A binder for this site on small ribosomal subunit protein uS5 from Legionella pneumophila has a mixed surface to satisfy. Nonpolar side chains from strands and helices lie among lysine, arginine and glutamate, so covering the greasy parts also means accommodating charges and backbone groups that would otherwise face water. Every structure and binding outcome described here is computed rather than measured.

The target sequence is: MSFDELPKSDGYQEKLVSVTRTAKVVKGGRVFGFAVLVVVGDGKGKVGFGRGKAREVPIAIQKAMDQAKKNMVYIPLSGTTIFHEITWNYGASKVFMKPASEGTGIIAGGAMRAVLEVLGVQNILAKSIGSTNPSNIVRATIGALTHIGTPDYVAAKRGKTVEEVMAG

The starting design, an 83-residue minibinder, is: DIDGYEVLYFSGIRLDKDGNPIIIVIFYNERLGISIELIFQINGKEFRVVGMKVRGINANDVMTVLKIVERAHELVREYLRRQ

Predicted structure:
């Protein structure tokens, strides 16, 4: 059985960011399982992440996907990129993201790249600094993205026209 | 072949460092440069995943990972049936 079922057209992309083995201390010893981190997005500005734990990987993945779909947010995009650069902290993780022109591609590490791919960004420079914990990196990336202002919002806040904001 | 992944390695029954029988299955996607390693603990004809390692820079689609896990179970089941 070699094939390839066509993907269901629910509009979501789902990527596995990490899988780690876990140990749970109970009476009488340790129980081992798996913890997974998943990001989901619609490729059009909607993104979420979720974690799942289970004794079996497929069950952990299903739990993580369920959580991710319950906690999605919308990120306004500037075509294939973000509106302006941003630096953001979450815990010990710091992320930096900068818009890039068409043809640049996604220049990012694995966890940040997964978020940006499912979100629908195609052209961006992104970098994480500090903790290598994928969960912190994902949280920092989404946190940064939710704080990017649209040109209309930035213009109103600064008392400028949209054209003045976009010219910079 | 599952979304560009092929079986790179199938160990057959081996013993881990503690003497437990295991089977190691490795899938590799040459285009993406990603490997997925699954470690099964074996008990007679029964088996379960006790380890999973993903190596490579790109994240995998969830559906691809689920297909690979399912294919790995099929390979181990068929191997044990023939033993």
């Amino acid at each position: 059985m070699s094939f390839d079922e066509l993907p269901k057209s629910d509009g979501y992309q789902e990527k596995l960011v990490s899988v780690t083995r876990t140990a749970k201390v109970v009476k009488g010893g340790r129980v081992f399982g798996f913890a997974v981190l998943v990001v989901v997005g619609d490729g059009k500005g909607k993104v979420g992440f979720g974690r799942g734990k289970a004794r079996e990987v497929p069950i952990a993945i299903q739990k993580a996907m369920d959580q991710a779909k319950k906690n999605m947010v919308y990120i306004p995009l500037s075509g294939t990129t973000i509106f302006h650069e941003i630096t953001w902290n979450y815990g010990a993780s710091k992320v930096f993201m900068k818009p890039a022109s068409e043809g640049t591609g996604i220049i990012a590490g694995g966890a940040m790249r997964a978020v940006l791919e499912v979100l629908g960004v195609q052209n961006i420079l992104a970098k994480s600094i500090g903790s290598t914990n994928p969960s912190n990196i994902v949280r920092a990336t989404i946190g940064a993205l939710t704080h990017i202002g649209t040109p209309d919002y930035v213009a109103a806040k600064r008392g400028k026209t949209v054209e003045e904001v976009m010219a910079g | 072949d599952i979304d560009g992944y092929e079986v790179l390695y199938f160990s057959g029954i081996r013993l881990d460092k503690d003497g437990n029988p295991i089977i190691i299955v490795i899938f590799y996607n040459e285009r993406l440069g990603i490997s997925i390693e699954l470690i099964f603990q074996i008990n007679g004809k029964e088996f379960r995943v006790v380890g999973m390692k993903v190596r490579g820079i790109n994240a995998n689609d969830v559906m691809t990972v689920l297909k690979i896990v399912e294919r790995a179970h099929e390979l181990v089941r068929e191997y044990l049936r023939r033993q």

At the start, the binder's fifth strand lays V49 against target F34 and M52 against target V19 and V57. In the following loop, N60 forms a backbone hydrogen bond with target L16, and D61 a salt bridge with target K15. The first helix then presents V62, V65, L66 and V69. Each step edits the parent, meaning the best design so far.

The first step combines M52->Y and V62->L, and predicted binding is far weaker. In the parent, V62 nestles among target E14, K15, L16 and M65, its backbone hydrogen-bonded to that of E14. The variant cannot be placed reliably on the target. Both edits enlarge side chains already in contact, so crowding is plausible, but either could be responsible.

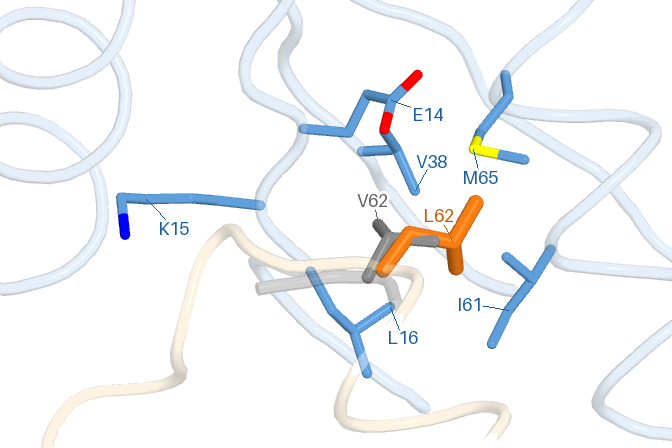
V62->L is laid onto the parent's pose near target E14, K15, L16 and M65, with the old side chain gray, the new one orange and target residues blue. Each close-up shows one of several predicted models, with close polar atoms joined by dashes; a bond that most other predictions lack is treated as absent in the text.

With V49->I and N58->E, computed binding stays about level. Isoleucine covers target F34 as valine does. In the loop, glutamate only grazes target R113, like the asparagine before it, so the opportunity for a charge pair appears to go unused.

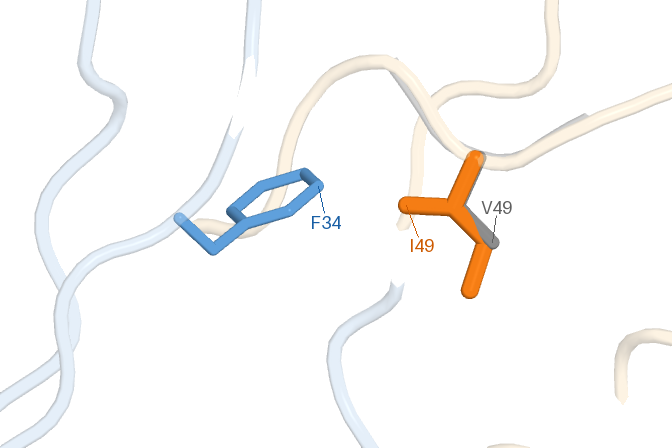
V49->I is shown beside target F34.

Next come Q41->W and A59->P, which are expected to make little difference. Position 41, on the fourth strand, has no lasting contact with either side chain. Proline at loop position 59 rests against target K15, R113 and A114, where alanine only skims the surface, yet the added contact brings no evident gain.

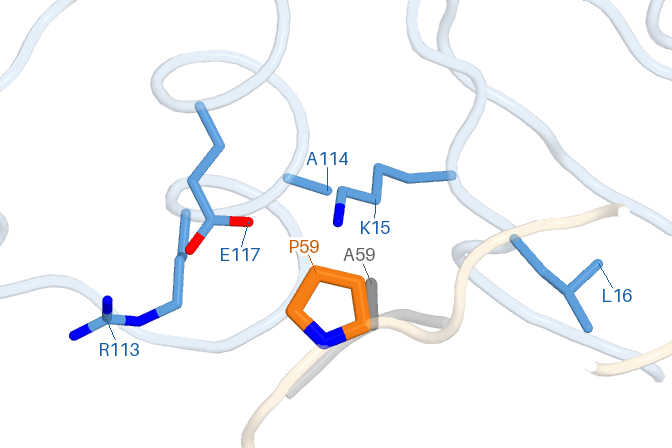
A59->P is shown with target K15, R113 and A114.

L66->A is expected to hurt. The parent's leucine reaches from the helix to target P58 and I61, and with alanine there is no dependable model of the complex. A methyl group is probably too short to cover this nonpolar patch.

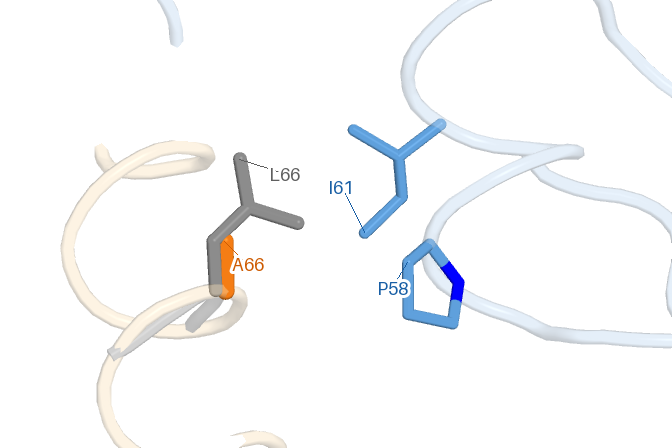
L66->A is overlaid on the parent's pose beside target P58 and I61.

After A59->L, computed binding goes down sharply. Alanine sits just within reach of target K15, L16 and A114, while the leucine variant finds no convincing placement. Since proline is tolerated here, the likely limit is room for a long side chain.

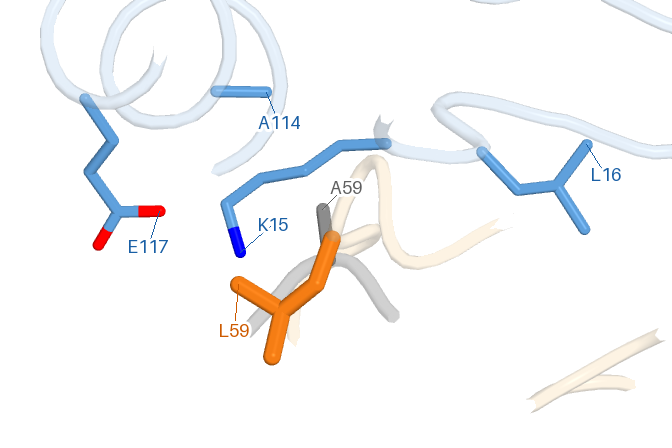
A59->L is overlaid on the parent's pose among target K15, L16, A114 and E117.

Pairing G51->D with E70->R makes predicted binding far stronger. On the fifth strand, a glycine that merely brushes target F34 becomes an aspartate that lies against target R21 and forms a salt bridge with it. On the helix, a glutamate with no stable partner becomes an arginine whose long side chain meets target F3 and L6. Charge pairing and added packing could both contribute, and this step does not separate them. Both edits pass into the new parent.

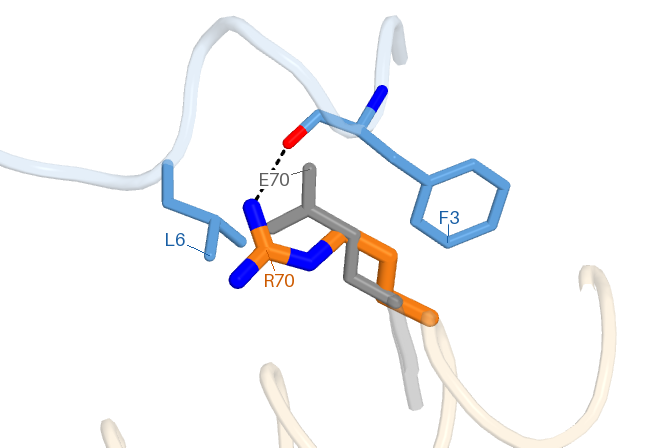
E70->R is shown with target F3 and L6.

R48->L leaves predicted binding essentially unchanged. The edit removes a fifth-strand positive charge from the neighbourhood of target R55, and binder A59 settles against target K15, but the leucine finds no regular partner. The repulsion may cost little because flexible arginines can turn toward water. The parent keeps R48.

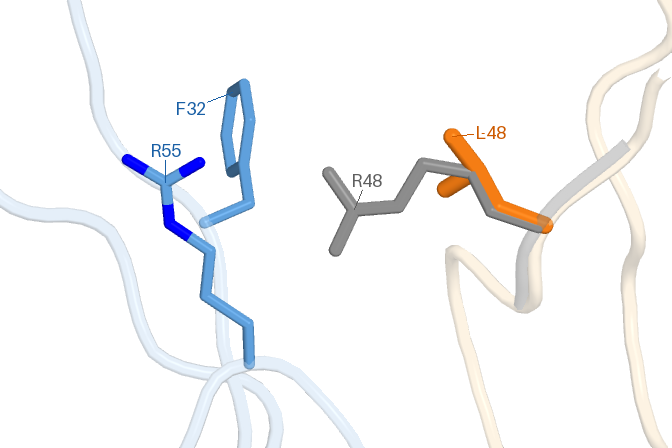
R48->L is shown near target F32 and R55.

V62->G sends computed binding steeply down. The parent's valine fits among target E14, K15, L16, I61 and M65, and without it the binder has no trustworthy docked position. Glycine removes that nonpolar packing and may also loosen the start of the helix, where the backbone bonds to target E14.

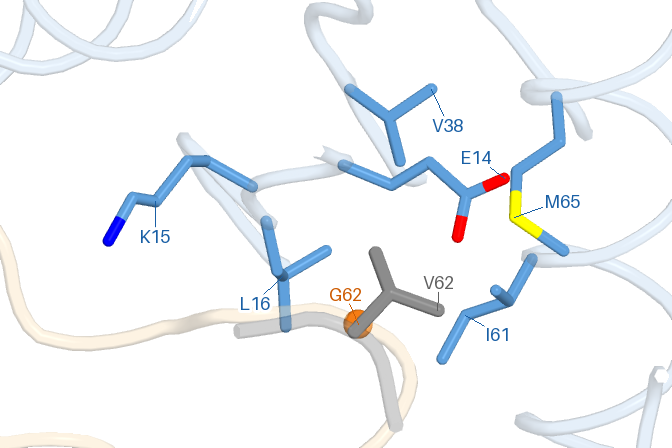
V62->G is overlaid on the parent's pose among target E14, K15, L16, I61 and M65.

Together, I13->V and V65->L are expected to hurt badly. Binder position 13, in a loop, makes no consistent target contact before or after. Leucine at 65 still meets target L16, and A59 gains contact with target K15, but D61 loses its salt bridge to K15 and V62 parts from target I61. The larger helix residue may be shifting its neighbours, although an effect of I13->V on the fold cannot be excluded.

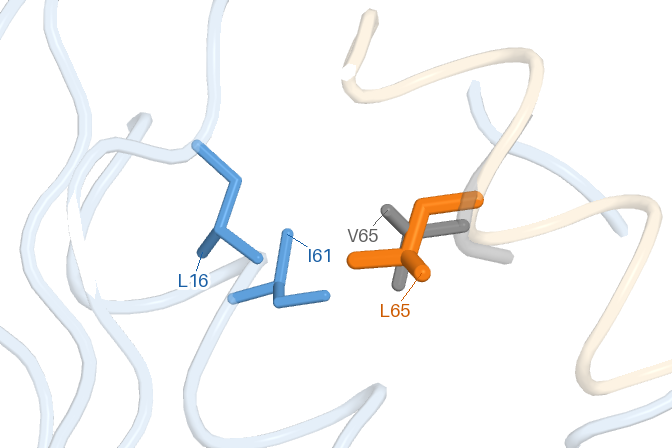
V65->L is shown with target L16 and I61.

With I57->E and N58->L, computed binding goes up, and this variant becomes the parent. Loop position 57 stays at the fringe, its glutamate skimming target G109 and G110. At 58, a hydrogen bond that asparagine makes to target R113 in the outgoing parent gives way to a glancing leucine contact. These contacts do not readily explain the gain.

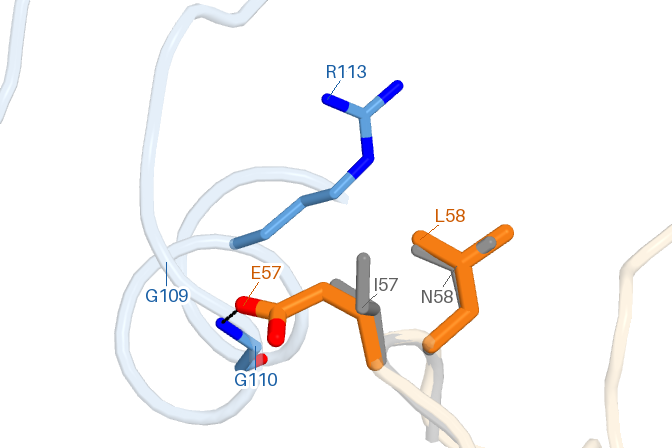
I57->E and N58->L are shown near target G109, G110 and R113.

M63->Q has no appreciable effect on predicted binding. This helix position trades a light touch on target P7 for equally light ones on K8 and E14, while binder R70 slips off target L6. The position seems peripheral, and methionine stays.

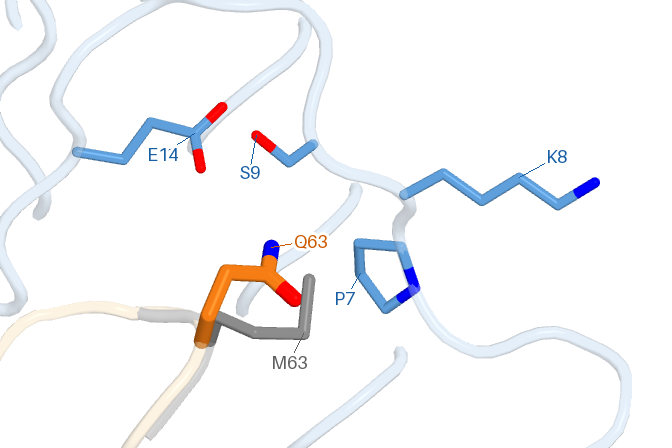
M63->Q is shown with target P7, K8, S9 and E14.

N60->P is expected to help, and it is carried forward. The backbone hydrogen bond with target L16 survives, as it can when proline's carbonyl is the acceptor. Binder L58 now lies against target R113, though V62 loses contact with target I61 and V69 with target F3. Proline adds no contact of its own, so a reasonable inference is that its ring holds the loop in a shape suited to pairing with the target strand.

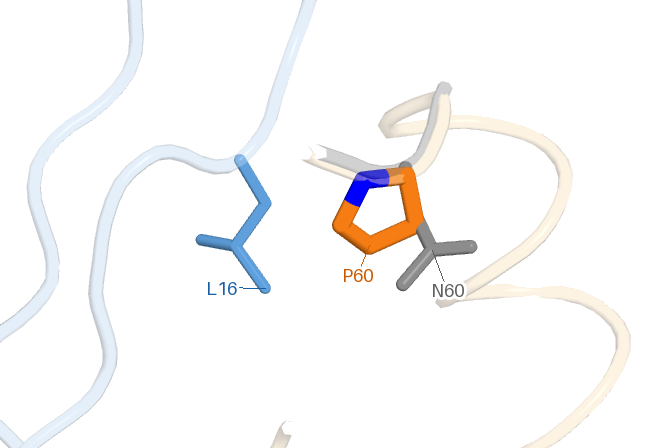
N60->P is shown beside target L16.

Computed binding holds steady with V50->Y and R70->S. Tyrosine keeps the strand's backbone hydrogen bond to target R21 and adds further hydrogen bonding and packing with that residue. Serine gives up what is by now only a faint contact with target L6. The two effects may cancel or both be small, and neither edit is kept.

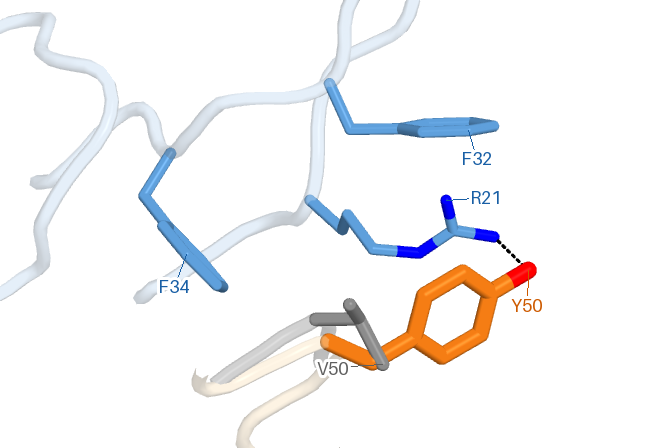
V50->Y is shown with target R21, F32 and F34.

For A59->V with M63->L, predicted binding is about the same as the parent's. Valine sits more fully against target K15, V17 and A114 than alanine does, while leucine at 63 has less contact with target P7 than methionine. This fits the idea that position 59 accepts compact residues.

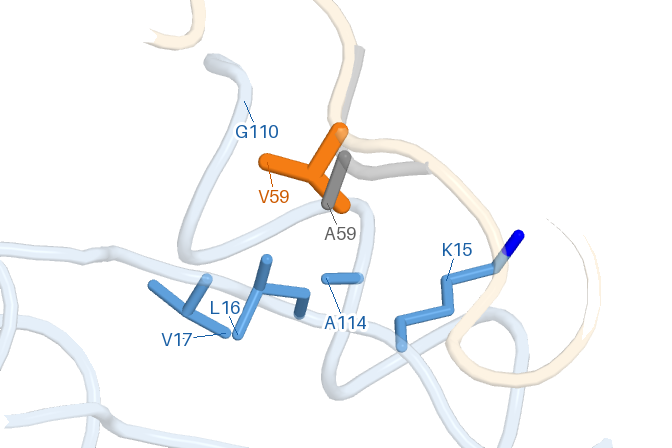
A59->V is shown among target K15, V17 and A114.

P60->W makes predicted binding much weaker. Tryptophan retains the backbone bond to target L16 and leans on that residue, and binder A59 and M63 pick up target A114 and L6, respectively. However, V54 leaves target V19, L58 leaves target R113, and the D61 salt bridge to target K15 breaks. Replacing the constraining ring with a bulky one seems to disturb the surrounding interface.

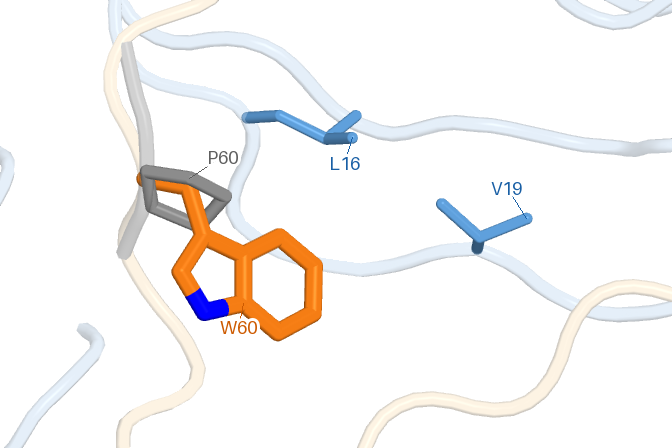
P60->W is shown with target L16 and V19.

When V49->F is combined with V62->D, computed binding goes down a long way. The parent's valines cover target F34 and the patch around target L16, V38 and M65, whereas the variant's placement is too uncertain to read contacts from. Burying a carboxylate at 62, close to target E14, is a likely cost, though the larger ring at 49 may contribute.

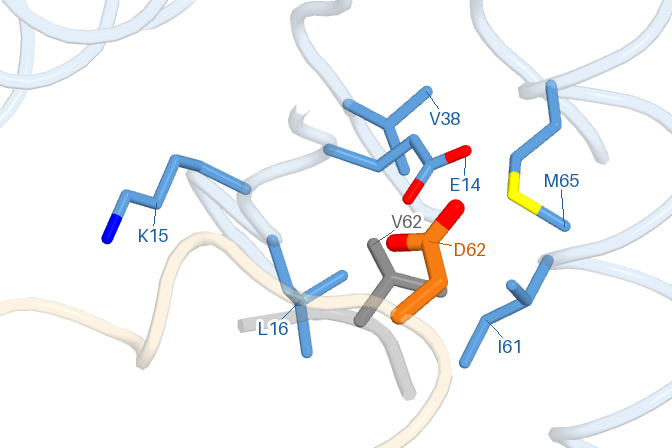
V62->D is overlaid on the parent's pose among target E14, L16, V38 and M65.

V49->L with R70->S is expected to be roughly neutral. Leucine maintains the contact with target F34, although neighbouring V50 loses its backbone hydrogen bond to target R21. Serine again drops the marginal contact with target L6. This suggests that arginine at 70 is dispensable in this parent, without showing whether removing the original glutamate matters.

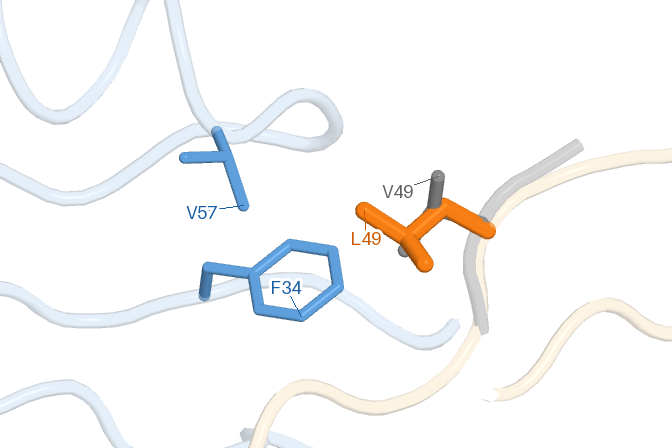
V49->L is shown with target F34 and V57.

The best design overall carries G51->D, I57->E, N58->L, N60->P and E70->R. Its interface is modelled with confidence, and its predicted binding is far stronger than that of the start.

Its sequence is: DIDGYEVLYFSGIRLDKDGNPIIIVIFYNERLGISIELIFQINGKEFRVVDMKVRGELAPDVMTVLKIVRRAHELVREYLRRQ

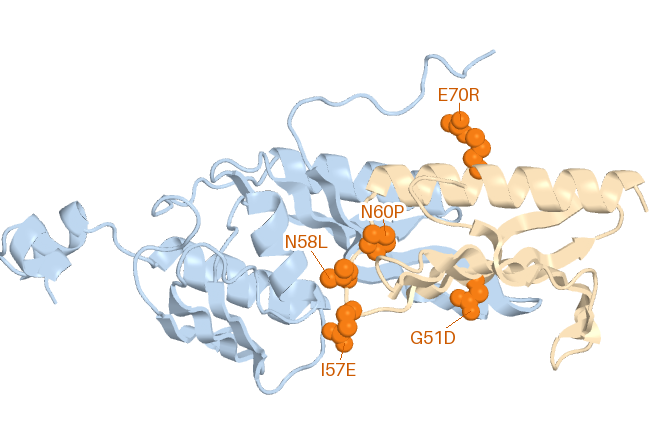
The final complex is shown with the target pale blue, the binder pale orange and the side chains that differ from the start as orange spheres.

For this target, the predictions favor a closely fitted nonpolar helix face: valine at 62 against target L16, V38 and M65, leucine at 66 over target P58 and I61, and probably nothing larger than valine at 65. Backbone hydrogen bonds from binder positions 60 and 62 tie this region to target L16 and E14. Proline is the preferred residue of those tried at 60, with a compact neighbour at 59 and D61 facing target K15.

Around that core, the predictions accept valine, isoleucine or leucine at 49 against target F34. They favor D51, beside target R21, together with R70, and E57 together with L58, each supported only as a pair. They argue against stripping the side chain from 62, shortening 66, or putting leucine at 59 or tryptophan at 60, and, less directly, against charge or extra bulk at 62 and a larger residue at 52. Added contact alone is a poor guide here, and preserving the fit of the loop and the start of the helix appears to matter more.